# Editing an antibody Fv against a Kazal-like domain

The target is a Kazal-like domain-containing protein from a Crocinitomicaceae bacterium.

Target sequence: MKVLKSTLLGIATLIGIVSSCDKQKNNCVDTPTANSANCIDSTLIDLTGACIEVYDPVCGCNGETYSNSCHATTYGGVTSYTNGECCD

Starting Fv, with each chain numbered sequentially: VH: QVQLQQSGAELARPGASVKLSCKASGYTFTKYAISWVKQRTGQGLEWIGENHINPDIIYHNEKFRGKATLTADKSSSTAYVQLSSLTSEDSAVYFCARLAHFDGWDYWGQGTLVTVSA VL: DVLMTQTPLSLPVSLGDQASISCRSSQSLLNSDGKDYLEWYLQKPGQSPKLLIYKASNRLSGVPDRFSGSGSGTDFTLKISRVEAEDLGVYYCFQQSYLPLTFGGGTKLEIK

All structures and outcomes described here were predicted by computer, not measured.

## 1. L:S32P

L:S32P was predicted to bind more strongly than the starting design. (H: and L: mark the binder's heavy and light chains, and unprefixed residues belong to the target.)

The serine, in CDR-L1, had made no steady contact, whereas the proline rested against Y55. Proline's nonpolar ring suits an aromatic partner and also restricts the backbone, so either property could have helped. This mutant became the working design.

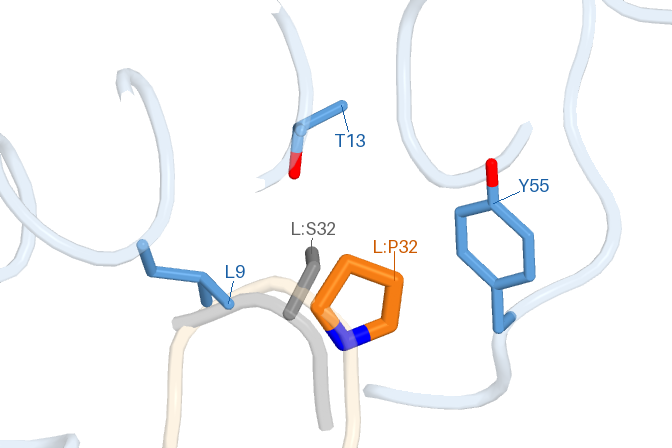
L:S32P near target L9, T13 and Y55, with the old binder laid onto the new pose, the old side chain gray, the new one orange and target residues blue. Only one of the repeated predictions is pictured each time, with dashes for its possible hydrogen bonds; the text counts only contacts that most of the models share.

## 2. L:S97T

With L:S97T, predicted binding moved neither up nor down relative to the working design.

This CDR-L3 position formed a backbone-to-backbone hydrogen bond with Y55 as either serine or threonine. Such a bond does not involve the side chain, and the added methyl group found no new partner. The serine stayed.

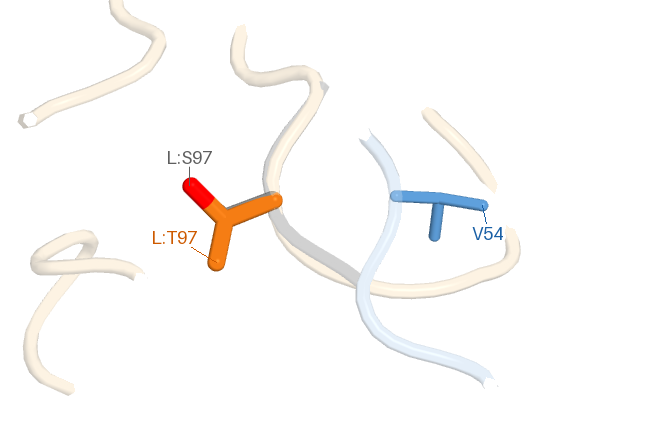
L:S97T beside target V54.

## 3. H:D103G/L:K35I

The modelled grip of H:D103G/L:K35I on the target was tighter than before.

H:D103, in CDR-H3, had pressed against E53, bringing like charges together, while glycine only grazed that residue. Relief of this repulsion is a plausible reason for the gain. Position L:35, in CDR-L1, had no steady contact as lysine or isoleucine, but an indirect contribution could not be excluded because the edits came together. Both were carried forward.

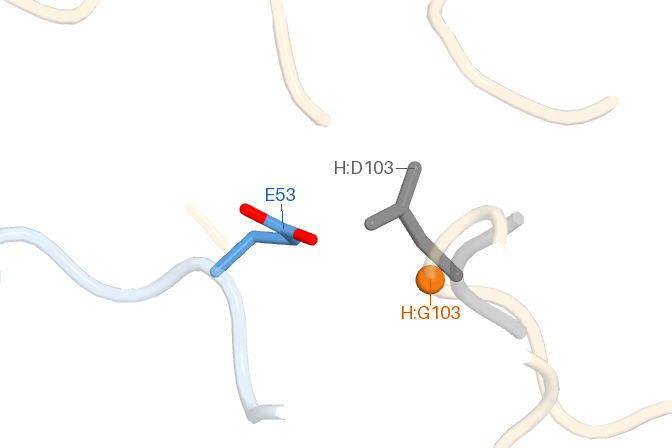
H:D103G beside target E53.

## 4. H:L99V/L:Q96G

H:L99V/L:Q96G was expected to bind less tightly than the working design.

H:L99, in CDR-H3, had covered A50, C51 and I52, but the shorter valine merely brushed A50. L:Q96, in CDR-L3, had leaned on I52 and hydrogen-bonded to the backbones of E53 and V54. Glycine left only faint contact with E53 and V54.

Each edit withdrew support from the same target loop, and a new contact between H:K31 and D46 evidently did not compensate. The loss could not be apportioned between the edits, and neither was kept.

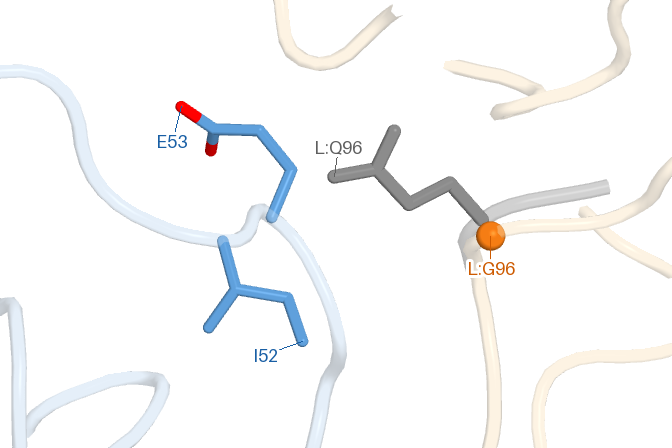
L:Q96G beside target I52 and E53.

## 5. L:S97W

Compared with the working design, L:S97W came out weaker in the prediction.

Tryptophan preserved the backbone bond to Y55 and added contact with E53 and Y55. Elsewhere, H:Y59 reached V54 and L:L101 reached I52. However, L:P32 came away from Y55, L:N31 lost its hydrogen bond to the E53 backbone, and H:H101 lost its bond to the T48 backbone.

A position that tolerated threonine may have lacked room for an indole ring, which seemed to gain contacts at its neighbors' expense. The edit was dropped.

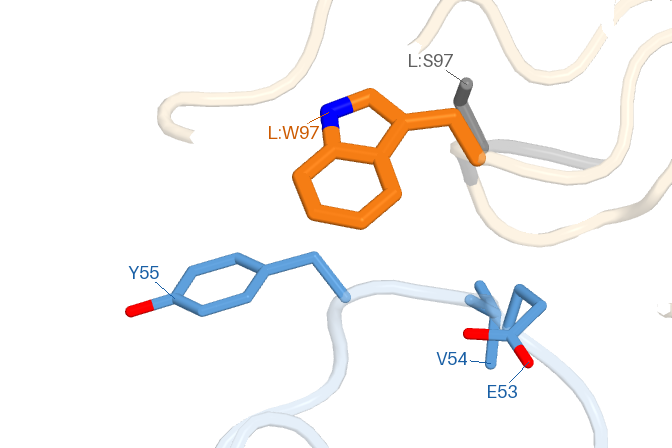
L:S97W among target E53, V54 and Y55.

## 6. H:N54G

H:N54G shifted predicted binding upward.

The asparagine, in CDR-H2, had only skimmed T74 on the target's helix, and glycine made no steady contact. L:L101 gained contact with I52, while H:H101 lost its hydrogen bond to the T48 backbone. The same shifts had accompanied L:S97W, so the contacts did not explain the gain. Glycine allows backbone angles that are difficult for other residues and may have eased the loop's fit. The edit joined the working design.

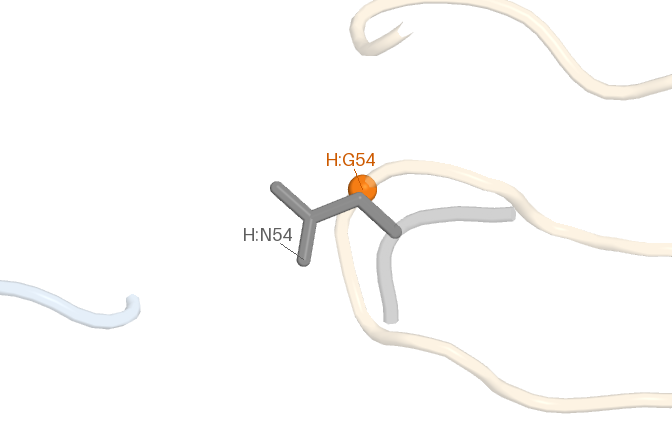
H:N54G, with no target residue close enough to be drawn.

## 7. H:E50Y

The computed hold of H:E50Y on the target was far looser than before.

In CDR-H2, tyrosine turned the glutamate's marginal contact with I52 into a substantial one. An aromatic ring against isoleucine is ordinarily favorable, but H:Y59 lost its own contact with I52, along with its packing and hydrogen bond at N68. New contacts from H:Y59 to D56 and from H:Y32 to A50 did not make up the difference.

The likely reading is that the new ring crowded an already well-placed tyrosine. H:E50 was retained.

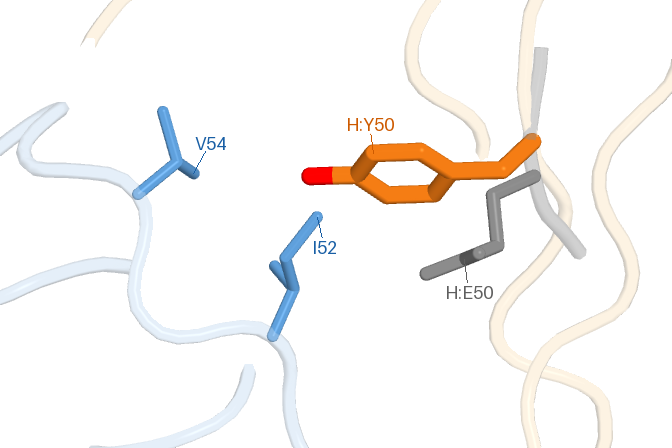
H:E50Y near target I52 and V54.

## 8. H:L99M/H:G103Y

The prediction had H:L99M/H:G103Y binding less tightly than the working design.

Both edits lay in CDR-H3. Methionine made only glancing contact with A50 and I52, where leucine had fitted against these residues and C51. Position H:103 had no steady contact as glycine or tyrosine, although H:H101 gained a hydrogen bond to Y75.

Like valine, methionine is hydrophobic yet failed to reproduce leucine's fit, suggesting that shape mattered here. Neither replacement was tested alone, however, and the tyrosine could have affected the loop. Both edits were discarded.

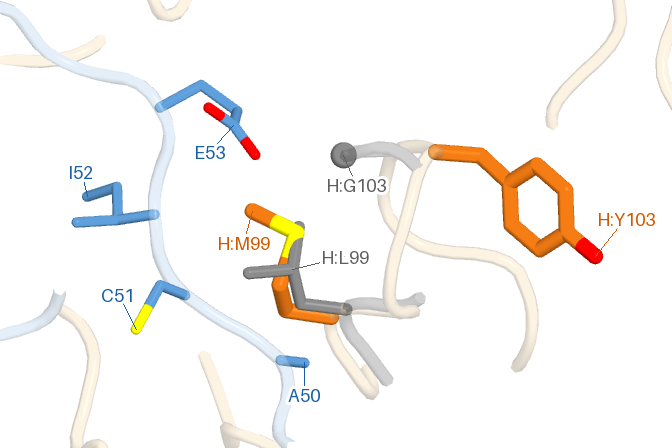
H:L99M/H:G103Y near target A50, C51, I52 and E53.

## 9. H:A33G/H:H52D

Against the working design, H:A33G/H:H52D gave stronger predicted binding.

Position H:33, in CDR-H1, remained in light contact with A50. In CDR-H2, aspartate preserved the histidine's contacts with C51, I52 and C70 and added a hydrogen bond to the I52 backbone. A carboxylate is a good acceptor for a backbone NH.

Nearby, H:E50 settled against I52, and H:P55 and H:I57 against C70, although H:Y59 lost a bond to the S69 backbone and H:L99 left A50. The smaller residues may have let CDR-H2 sit closer, but their separate contributions were unknown. Both entered the working design.

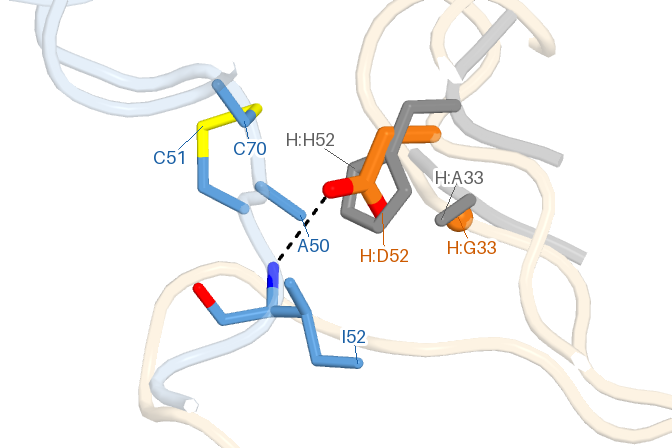
H:A33G/H:H52D near target A50, C51, I52 and C70.

## 10. L:L101R

For L:L101R, the direction of predicted binding was downward.

Arginine, like the leucine it replaced in CDR-L3, lay against I52 and V54. These nonpolar side chains offer nothing to balance a positive charge, so the same partners probably made a poorer environment for it. H:Y59 also lost contact with V54, and H:H101 with G49. The leucine was kept.

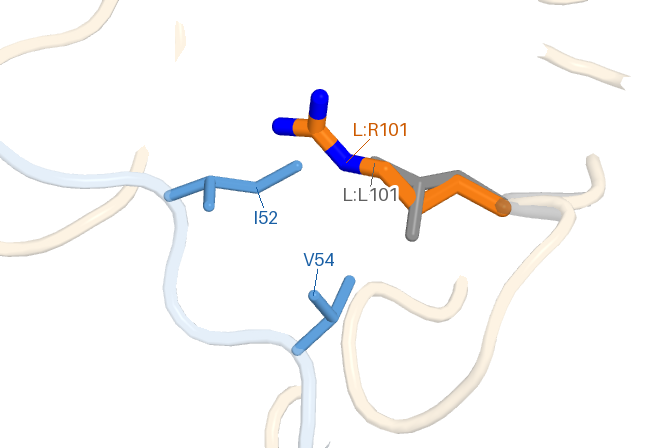
L:L101R beside target I52 and V54.

## 11. H:I57Y/L:N31D

The H:I57Y/L:N31D mutant's predicted grip was looser than the working design's.

In CDR-H2, tyrosine kept the isoleucine's contacts with S69 and C70, extended to T73 and Y81, and hydrogen-bonded to Y81. In CDR-L1, aspartate lost the asparagine's bond to the E53 backbone and made only slight contact with E53 and Y55. H:Y59 also parted from V54, and L:Y98 from Y55.

Placing a negative charge near E53 may have outweighed the tyrosine's extra contacts, though the pairing left the cause uncertain. Neither edit was adopted.

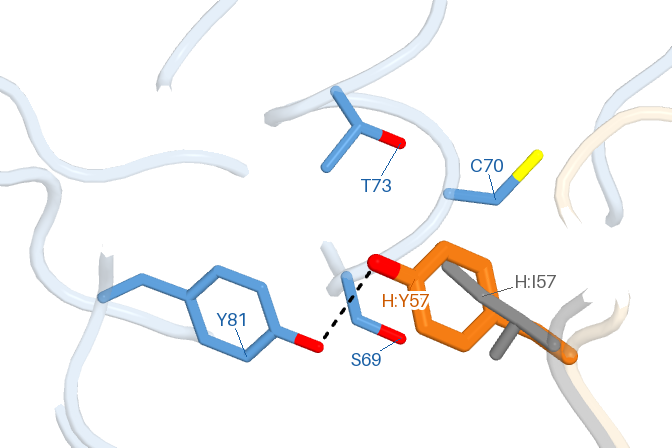
H:I57Y near target S69, C70, T73 and Y81.

## 12. H:P55D/H:Y59H

H:P55D/H:Y59H was expected to bind far less tightly than the working design.

Both positions were in CDR-H2. H:Y59 had bridged the target's loop and helix, contacting I52, V54, N68 and C70 and hydrogen-bonding to N68, S69 and the C70 backbone. The shorter histidine retained only I52. At H:55, aspartate exchanged the proline's contact with C70 for a hydrogen bond to T73.

H:D52 also lost C51 and its bond to the I52 backbone, and H:I57 lost C70, although H:L99 regained A50. Losing the tyrosine's reach and the proline's rigidity could each have unseated the loop. The working design was unchanged.

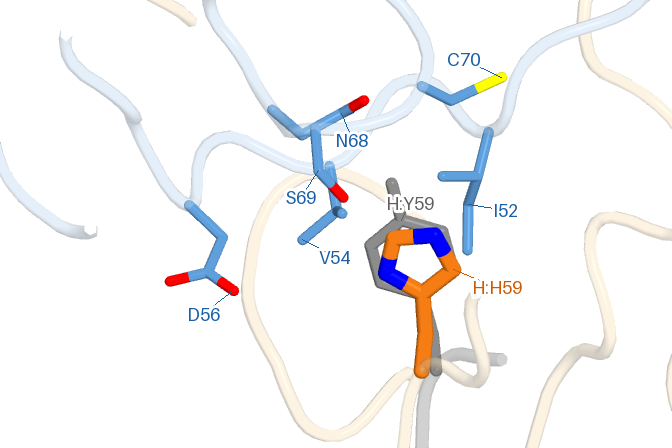
H:Y59H among target I52, V54, D56, N68, S69 and C70.

## 13. L:N31S

L:N31S and the working design were about equivalent in predicted binding.

Serine gave up this CDR-L1 position's hydrogen bond to the E53 backbone and only brushed Y55, so that bond appeared dispensable. The decline with H:I57Y/L:N31D was therefore more plausibly due to the added charge or the tyrosine than to the missing bond. The asparagine remained.

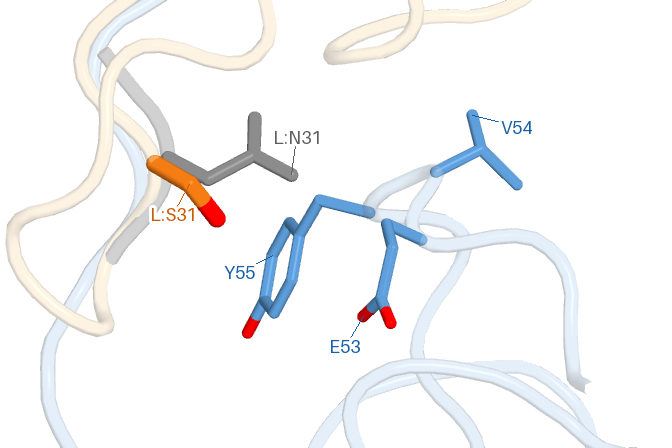
L:N31S near target E53, V54 and Y55.

## 14. L:S97G

L:S97G produced no clear change in computed binding.

Even without a side chain, this CDR-L3 position held its backbone bond to Y55. H:Y59 gained a bond to the S69 backbone, while L:Q96 lost contact with I52. Together with the threonine and tryptophan mutants, this suggested a position that worked through its main chain and tolerated small residues. The edit was not carried forward.

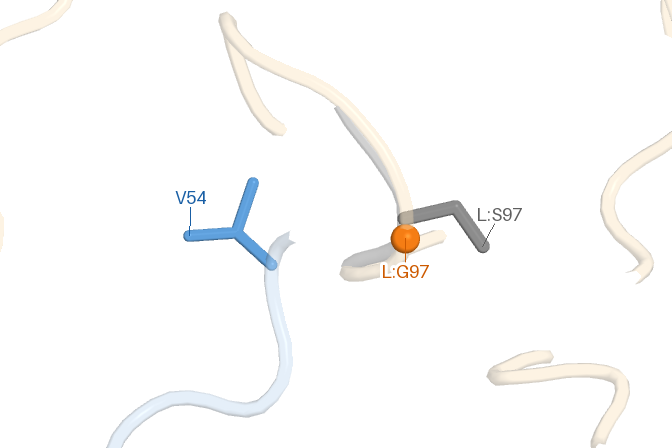
L:S97G beside target V54.

## 15. H:P55G/L:D33E

With H:P55G/L:D33E, the modelled grip became much looser than before.

Glycine abandoned the proline's contact with C70. In CDR-L1, glutamate made faint contact with the target's M1 and K2, where aspartate had had no steady partner. H:D52 again lost C51 and its bond to the I52 backbone, and H:I57 again lost C70.

The same losses had followed H:P55D/H:Y59H. Their recurrence suggested that proline organized CDR-H2, although H:P55 was never changed alone. Both edits were set aside.

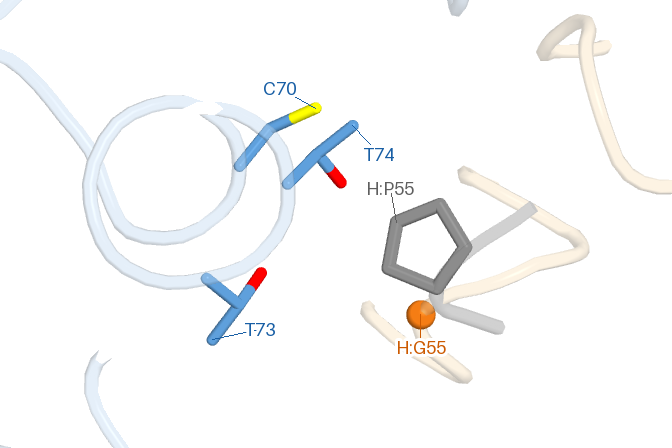
H:P55G near target C70, T73 and T74.

## 16. L:Y98V

L:Y98V was expected to bind about as well as the working design.

The tyrosine, in CDR-L3, had rested on Y55, whereas valine only grazed V54. H:Y59 lost V54 but gained a bond to the S69 backbone, and L:Q96 lost I52. The aromatic contact with Y55 apparently contributed little, or its loss was offset. The tyrosine stayed.

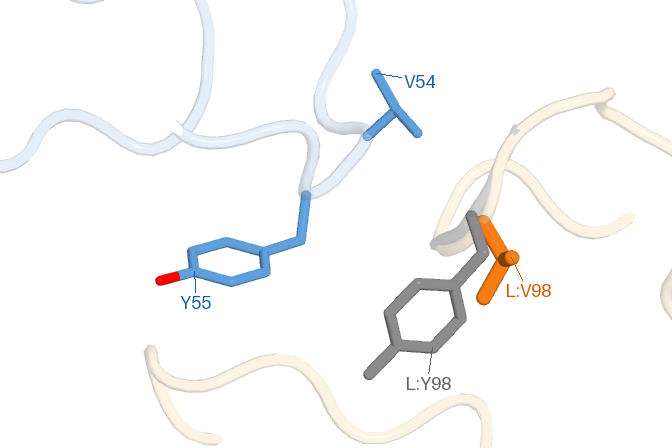
L:Y98V near target V54 and Y55.

## The final design

The best design was mutant 9, which carried H:A33G/H:H52D/H:N54G/H:D103G/L:S32P/L:K35I. It was predicted to bind far more strongly than the starting Fv, with a confidently modelled interface.

Final sequence: VH: QVQLQQSGAELARPGASVKLSCKASGYTFTKYGISWVKQRTGQGLEWIGENDIGPDIIYHNEKFRGKATLTADKSSSTAYVQLSSLTSEDSAVYFCARLAHFGGWDYWGQGTLVTVSA VL: DVLMTQTPLSLPVSLGDQASISCRSSQSLLNPDGIDYLEWYLQKPGQSPKLLIYKASNRLSGVPDRFSGSGSGTDFTLKISRVEAEDLGVYYCFQQSYLPLTFGGGTKLEIK

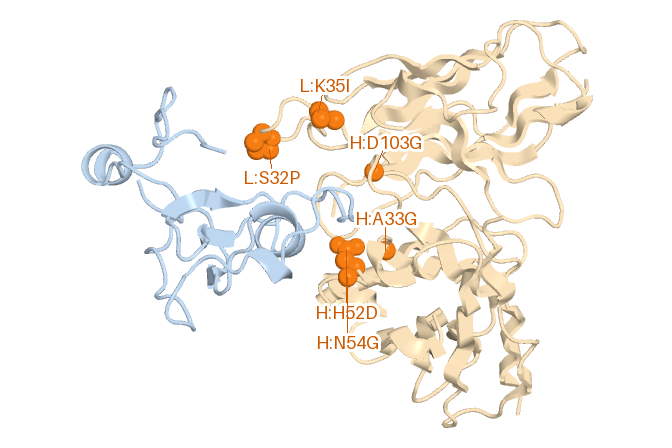
The final complex, with the target pale blue, the binder pale orange and side chains that differ from the start shown as orange spheres.

## What this target wants from a binder

The predictions favored holding the D46–D56 loop together with the helix around C70. In CDR-H2, that meant tyrosine at H:59 to bridge them, proline at H:55 against C70, and aspartate at H:52 to bond with the I52 backbone, accompanied by glycines at H:33 and H:54. Apart from H:54, the evidence for these choices came from paired edits.

Along the target loop, the favored design placed leucines at H:99 and L:101 against the nonpolar C51, I52 and V54, proline at L:32 against Y55, and glutamine at L:96 along the backbone. H:K31 formed a salt bridge with D46 and H:H101 contacted T48, G49 and Y75, though neither binder residue was edited. L:97 needed only a small residue, while L:31 tolerated serine and L:98 valine.

The predictions argued against bulky rings at H:50 and L:97, a positive charge at L:101 and, more tentatively, acidic side chains near E53. Added contacts were not favored when they came at the cost of well-placed neighbors.